# Antibody Fv design against a deazaflavin-dependent oxidoreductase

The target was a bacterial deazaflavin-dependent oxidoreductase of the nitroreductase family. Its site combined a largely helical stretch, rich in aromatic and aliphatic side chains, with neighbouring strands and loops. All structures and binding outcomes here were computed, and none came from an assay.

Target sequence: MESAVAERLARVARKSTCRLTHYGRKSGQAYEVTIWFLVDGDAVYLTTMNMQRQWTRNVQANSRVLLRVGGETFAGDVELVSAGAQMLHVVGLLRKKYWLARPYLWLKGKPDGAFRVRVRPSSA

Starting Fv: VH: EVQLVESGGGLVQPGGSLRLSCATSGFTLSDYYMSWVRQPPGKALEWLGFITTKKRGGTTEYSASVKGRFSISRDNSQSILYLQMNTLRAEDSATYYCARTDSGTVSLAYWGQGTSVTVSS VL: DIVMTQSPSSLAVSAGEKVTMSCKSSQSFEEDEDYGNFLAWYQQKPGQSPKLLIYWASTRDSGVPDRFTGSGSGTDFTLTINGVQAEDLAVYYCKQEFFPSTFGGGTKLELK

This is the structural model for those sequences.
């Protein structure tokens, strides 16, 4: 079956951070940020406690991203996590991987926002 | 006025059990994170565990030193927090405190005066 | 578990002096700019229960005098008392407030 993306992601899932490339809304200029990431099968979730970050605003306008981690590069498209059940799933992943998030989750219940990255199959 | 009063301490033999109570007043117990902390004589403070708010499901978490032996519960109708201590050991001898967070923080802003537990044969 | 190491274990100073004590964690609290320093300082006077002094590394709890200042980030945290007073005789504990929580071993402050 086609789980090649999932297999690639599984190999880097335990890494603490990734480098996210996001693109300016008008200029298209590439920017990079180091952030936490959560692997779930063939998808990646990104979270923030502040939806006014440059990267969060950029990915909402320009959904194309690159994720660089563990010597791998993943291209994908971002979508906002809007469904309550999907957000609960993200909170579970976040709490499990990142113990540093736990006090925030206790106080706030969830991050300020989350995104799902649909990772494209490699090599065309 | 927020008040926390621990009771139920005493002398107990190794392998025994003891239940500590923390009588609370001046706030709604189910709305706050509550922790137990102990201090062996002449030694540092040790966090033991907490119970979350009712809104967060009333779940518990424990330090490695007591996980599996101690359990935290509460009776919201009586405003009492409990620490059930099983399989007690000499190193469990300490003063035991209950503590409450302040609103919007995880830090322990309110403390009881403590109750003494001595585990000795 | 995260180990919190306090130094010195004790110190003696004269009233009015500036005191600085250290708390170091075995792991950094700064892996992502969105997540902060959940580090608190507690004071325990002889024969008394602990009292919260500082939370979020640098925020004084209500009623705590200005002479108490918390600072630091990442792995290195400091409590400073500017102008020690007689009532400051106590043991000071830092506590990381990620779960499971851990206290440091304490710093005992004595007056000469």
């Amino acid at each position: 079956m086609e789980s090649a993306v999932a297999e690639r992601l599984a190999r880097v899932a335990r890494k603490s951070t990734c480098r996210l490339t996001h693109y300016g809304r008008k200029s298209g200029q590439a920017y990079e940020v180091t952030i936490w990431f959560l692997v779930d099968g063939d998808a990646v979730y990104l979270t923030t406690m502040n939806m006014q970050r440059q990267w969060t605003r950029n990915v909402q306008a320009n959904s194309r991203v690159l994720l660089r981690v563990g010597g791998e590069t993943f291209a994908g498209d971002v979508e906002l996590v809007s469904a309550g059940a999907q957000m609960l799933h993200v909170v579970g992943l976040l709490r499990k991987k990142y113990w540093l998030a736990r006090p925030y989750l206790w106080l706030k219940g969830k991050p300020d926002g989350a995104f799902r990255v649909r990772v494209r199959p490699s090599s065309a | 006025e927020v008040q926390l009063v621990e009771s139920g301490g005493g002398l107990v033999q190794p392998g025994g059990s003891l239940r500590l109570s923390c009588a609370t007043s001046g706030f709604t117990l189910s709305d706050y994170y509550m922790s137990w902390v102990r201090q062996p004589p002449g030694k540092a403070l040790e966090w033991l565990g907490f119970i979350t708010t009712k809104k967060r499901g009333g779940t518990t978490e424990y330090s490695a030193s007591v996980k599996g032996r101690f359990s935290i519960s509460r009776d919201n109708s009586q405003s009492i927090l409990y620490l059930q201590m099983n399989t007690l050991r000499a190193e469990d001898s300490a003063t035991y405190y209950c503590a409450r967070t302040d609103s919007g923080t995880v830090s322990l802003a309110y403390w009881g005066q403590g109750t003494s537990v001595t585990v000795s044969s | 578990d995260i180990v919190m190491t306090q130094s010195p274990s004790s110190l003696a100073v004269s009233a009015g002096e500036k005191v600085t004590m250290s708390c170091k964690s075995s792991q950094s609290f700064e892996e992502d700019e969105d997540y902060g320093n959940f580090l608190a300082w507690y004071q325990q006077k002889p024969g008394q229960s602990p009292k919260l002094l500082i939370y979020w590394a640098s925020t004084r709890d209500s009623g705590v005098p200005d002479r108490f200042t918390g600072s630091g980030s990442g792995t290195d945290f400091t409590l400073t008392i500017n102008g020690v007073q007689a009532e400051d005789l106590a043991v000071y504990y830092c506590k990381q407030e990620f779960f499971p929580s851990t206290f440091g071993g304490g710093t005992k402050l004595e007056l000469k």

Binder residues are marked VH or VL and numbered sequentially along each chain, not by an antibody scheme. Each candidate was built on and compared with the parent sequence, the best design at that point.

## The CDR3 loops and CDR-H2

The first candidate combined VH S103R with VL F99V. VH S103, in CDR-H3, had no steady contact, while VL F99, in CDR-L3, lay against target W106 and hydrogen-bonded through its backbone to R102. The pair was a predicted regression from the parent sequence. No reliable pose emerged, though the smaller valine may have covered the tryptophan less well.

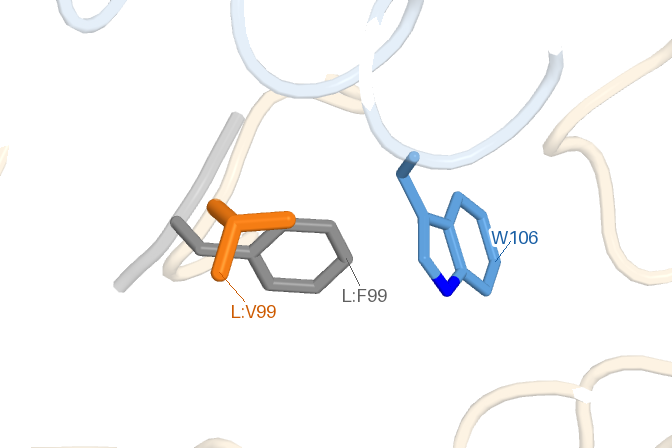
VL F99V beside target W106, with the old side chain gray, the new one orange and target residues blue. Dashes in these pictures mark polar contacts in a single prediction; some don't hold up in repeat predictions, and the text doesn't count them.

VH S103R was next paired with VH A109G, both at CDR-H3 positions without steady target contact. The computed verdict was essentially unchanged binding, so neither was kept. The new residues did not engage the target either, which probably explained the indifference.

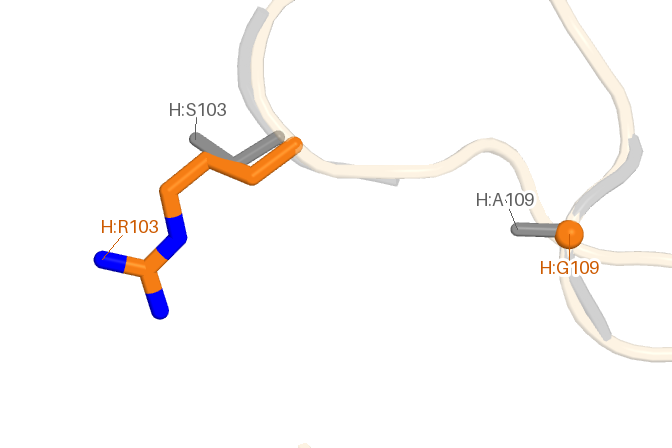
VH S103R and A109G, with the old binder laid onto the new pose and no target residue near enough to draw.

Another candidate carried VL G36N and VL F98D. The CDR-L1 glycine only grazed target Y104, whereas the CDR-L3 phenylalanine rested on W99, L100 and P103. Following these substitutions, the Fv was predicted to bind more weakly. It could not be placed with confidence. Putting a carboxylate against that nonpolar patch was a plausible cost, although the asparagine may have contributed.

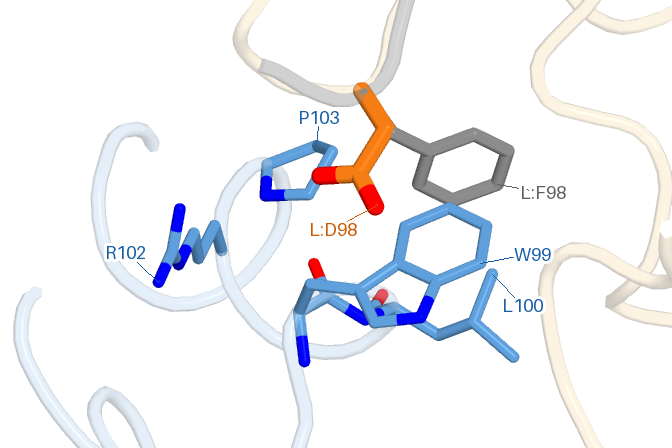
VL F98D laid onto the earlier pose, near target W99, L100, R102 and P103.

VH R56F and VL D32W introduced an aromatic ring on each chain. VH R56, in CDR-H2, had hydrogen-bonded to the backbone of target W106, and VL D32, in CDR-L1, had touched W36. Our model suggested that the pair hindered recognition, and it gave no dependable pose. Phenylalanine's side chain could not donate that bond, and tryptophan may have crowded CDR-L1.

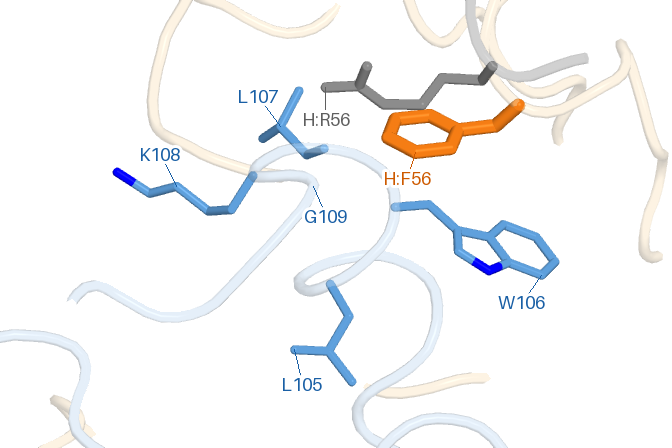
VH R56F beside target L105, W106, L107, K108 and G109.

## CDR-L1 and the target's strands

VL E31A and VL D32S trimmed neighbouring acidic residues. E31 had lain against target W36 and L100, and D32 against W36. According to the prediction, this variant bound far better, and it became the parent sequence.

The pose shifted. VL A31 only brushed target T17 and T34, while VL S32 settled on I35 and W36. VH Y33 exchanged its hydrogen bond to the backbone of target W106 for bonds to the backbones of P103 and L107. Small, neutral residues probably suited this hydrophobic surface better than carboxylates, but neither substitution could be credited alone.

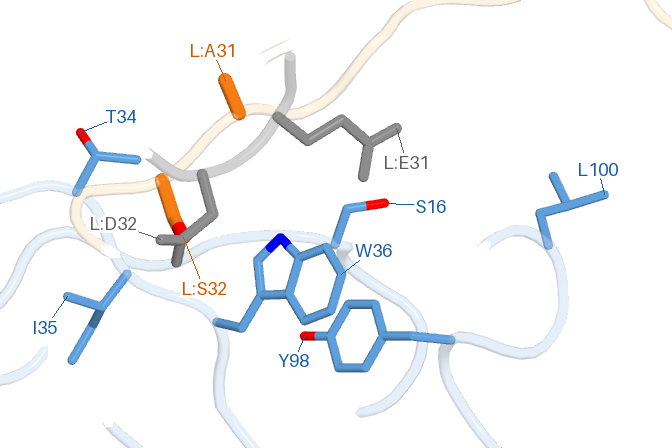
VL E31A and D32S among target S16, T34, I35, W36, Y98 and L100.

VH G104N was then combined with VL D34G. The CDR-H3 glycine sat at the fringe of target Y104, L107 and K108. VL D34 formed a salt bridge with target R53 and hydrogen bonds to T48 and the M49 backbone. Checked in silico, the candidate looked like a major downgrade. No credible pose was found, and removal of the aspartate's polar network was the likeliest cause.

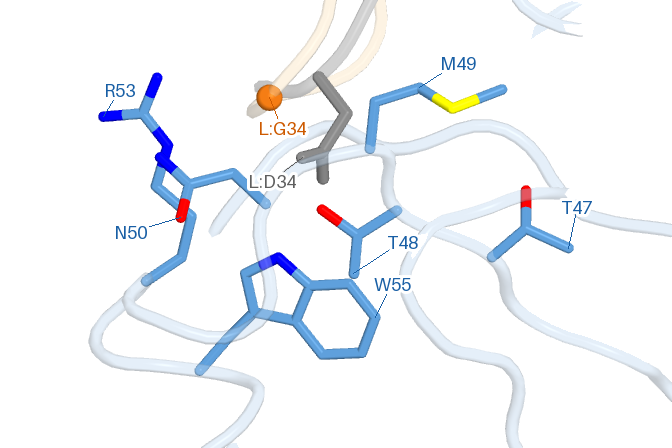
VL D34G near target T47, T48, M49, N50, R53 and W55.

The next candidate carried VL A31T and VL S32D, replacing the alanine that skimmed target T17 and T34 and the serine on I35 and W36. It was a large predicted regression. VL T31 made only glancing contacts, while VL D32 met target V33 and hydrogen-bonded to the T34 backbone. The pose moved, drawing VH toward target W99 and breaking the bonds from VH Y33 to P103 and L107. The new hydrogen bonds apparently did not make up for this, consistent with a preference for small, neutral residues here.

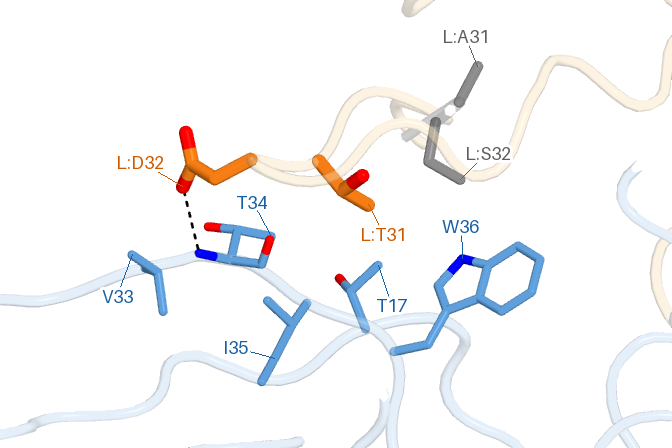
VL A31T and S32D, with the old binder laid onto the new pose, near target T17, V33, T34, I35 and W36.

## The helical face and its polar neighbours

VH Y33F and VL F98L changed residues facing the target's nonpolar stretch. The CDR-H1 tyrosine lay on target P103 and L107 and hydrogen-bonded to their backbones, while VL F98 now touched L100 and A101. The computed verdict was improved binding, and both substitutions joined the parent sequence.

VH F33 gave up the hydrogen bonds but nestled against target P103, W106 and L107, and VL L98 kept its predecessor's partners. Elsewhere, VH V106 regained target L107, VL D34 reached W55 and VL F99 leaned on R102. Better nonpolar fit seemed to outweigh the lost hydroxyl, though the two contributions were not separated.

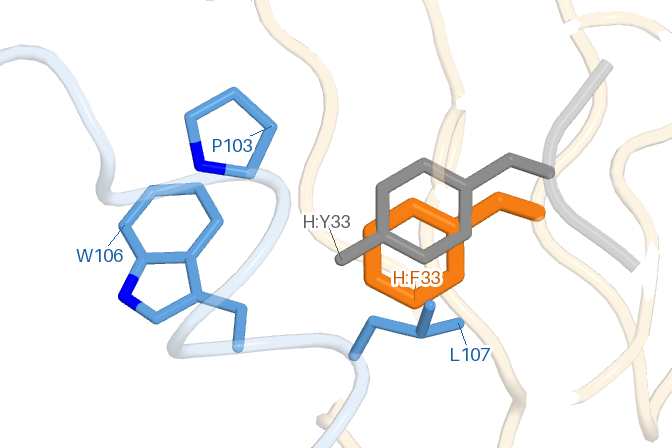
VH Y33F against target P103, W106 and L107.

VH T59Y was tried with VL D34L. The CDR-H2 threonine touched target W106, and the aspartate bonded to T48, W55 and R53. Following these changes, the Fv was expected to bind much more weakly, and its placement was uncertain. Leucine was close to aspartate in size but offered neither charge nor side-chain hydrogen bonds, suggesting that filling the space was insufficient. The bulkier tyrosine may also have interfered.

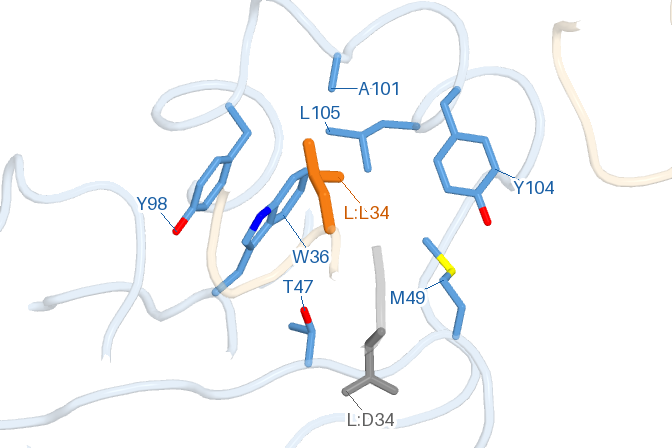
VL D34L laid onto the earlier pose, with target W36, T47, M49, Y98, A101, Y104 and L105.

Another candidate paired VH R56Y with VH G104D. The arginine lay along target W106 and hydrogen-bonded to the backbones of W106 and K108, while the glycine grazed Y104 and L107. Our model suggested that the pair severely hindered recognition. VH Y56 still touched target W106 but made neither bond, VH D104 stayed peripheral, and VH T59 lost W106. A looser hold on this end of the helix was a likely explanation.

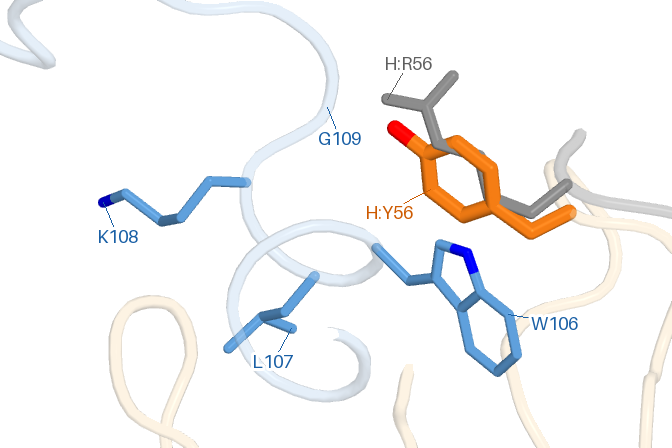
VH R56Y beside target W106, L107, K108 and G109.

VH S103R and VL F99V were then applied to the current parent sequence. Here the serine brushed target L107, and the phenylalanine covered R102 and P103, with a backbone hydrogen bond to L100. According to the prediction, the variant bound far worse.

VH R103 found no steady partner, and VL V99 kept the phenylalanine's contacts. However, VH F50 and T59 came off target W106, and VH R56 lost its bond to K108. Since VH S103R had been tolerated alongside A109G, suspicion fell on the valine, which may have supported the surrounding interface less well.

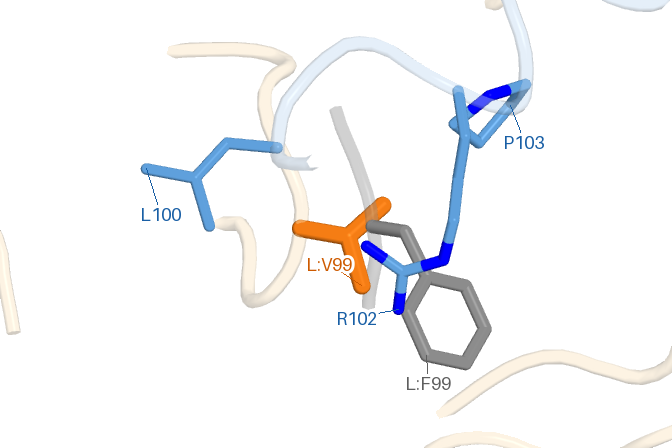
VL F99V beside target L100, R102 and P103.

VH R56Y was also combined with VL F99V, replacing the arginine bonded to target W106 and K108 and the ring over R102 and P103. Checked in silico, this looked like a steep downgrade. VH Y56 kept a bond to target W106 but not K108, and the valine retained the local contacts. VH F50, T59 and E61 all lost W106. Both candidates with VL F99V on this parent thus loosened the packing around that tryptophan, hinting at an indirect role for the phenylalanine.

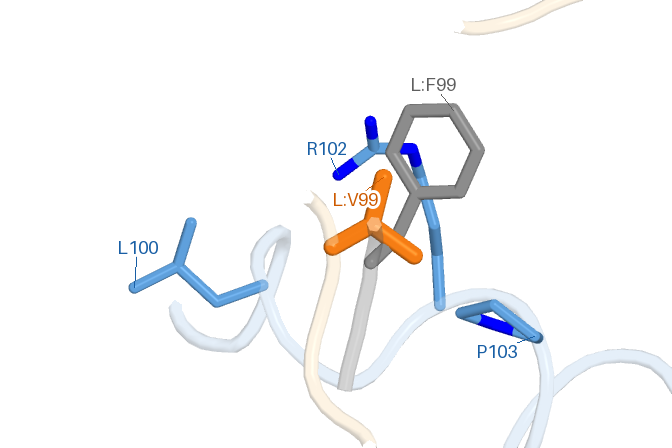
VL F99V with target L100, R102 and P103.

## CDR-L1 around target W36 and R53

VH T105S accompanied VL Y35E. The CDR-H3 threonine had only slight contact with target L107, whereas the tyrosine sat among W36, T47, M49 and Y104 and hydrogen-bonded to T47. The candidate was a large predicted regression from the parent sequence and yielded no trustworthy pose. Exchanging a well-packed ring for a charge in mostly nonpolar surroundings probably mattered more than the conservative VH change.

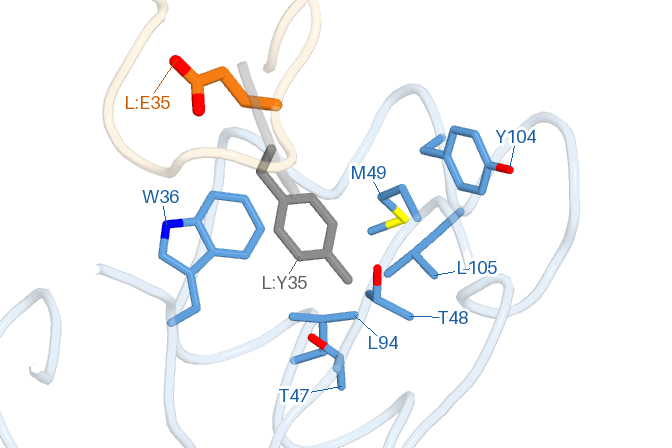
VL Y35E among target W36, T47, T48, M49, L94, Y104 and L105.

VL E30P was combined with VL D34H. The glutamate touched target S16, and the aspartate held T48, W55 and R53. The computed verdict was greatly reduced binding. VL P30 reached target W36 and Y98, and VL H34 hydrogen-bonded to T48, R53 and W55. The salt bridge was gone, however, as was the backbone bond from VL E33 to target R53. Together with the glycine and leucine variants, this suggested that VL position 34 needed negative charge, although proline may also have distorted the loop.

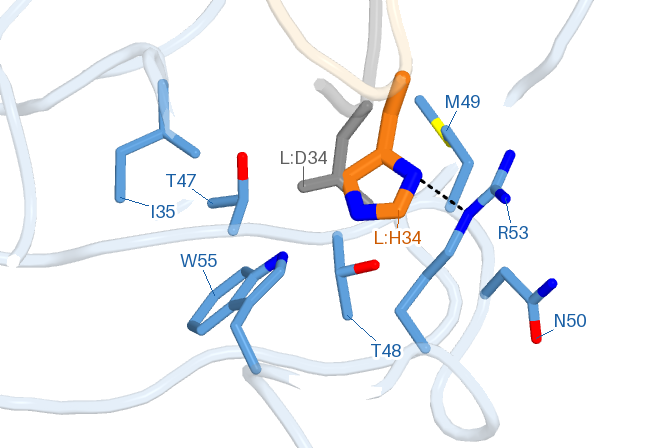
VL D34H near target I35, T47, T48, M49, N50, R53 and W55.

## What the target wants from a binder

The best design carried VH Y33F with VL E31A, D32S and F98L. It was predicted to bind far better than the starting Fv, with moderate confidence in the modelled interface.

Final Fv: VH: EVQLVESGGGLVQPGGSLRLSCATSGFTLSDYFMSWVRQPPGKALEWLGFITTKKRGGTTEYSASVKGRFSISRDNSQSILYLQMNTLRAEDSATYYCARTDSGTVSLAYWGQGTSVTVSS VL: DIVMTQSPSSLAVSAGEKVTMSCKSSQSFEASEDYGNFLAWYQQKPGQSPKLLIYWASTRDSGVPDRFTGSGSGTDFTLTINGVQAEDLAVYYCKQELFPSTFGGGTKLELK

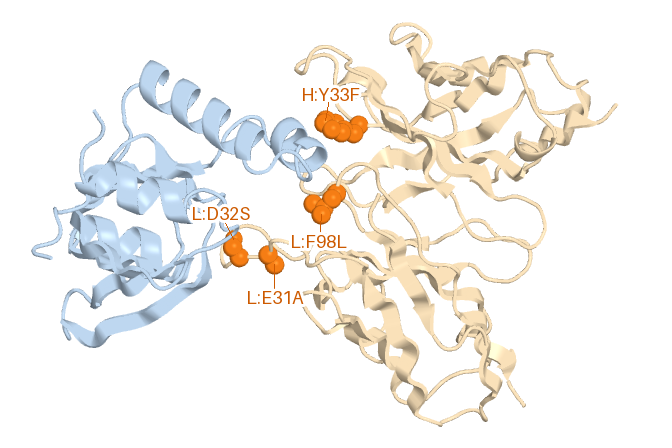
The final complex, with the target pale blue, the binder pale orange and side chains that differ from the start as orange spheres.

Substitutions always came in pairs, so preferences at single positions remained inferences. On the helical face, the predictions favored nonpolar packing: VH F33, F50 and V106 around target P103, W106 and L107, and VL L98 on L100 and A101. They also favored the ring of VL F99 over target R102 and P103, and the long hydrogen-bond donor VH R56 at the backbones of W106 and K108.

In CDR-L1, they favored small, neutral residues at VL 31 and 32, an aspartate at VL 34 paired with target R53, and a tyrosine at VL 35 beside W36, T47 and Y104. They weighed against acids at VL 31, 32, 35 or 98, tryptophan at VL 32, valine at VL 99, aromatic replacements for VH R56 and any loss of the charge at VL 34.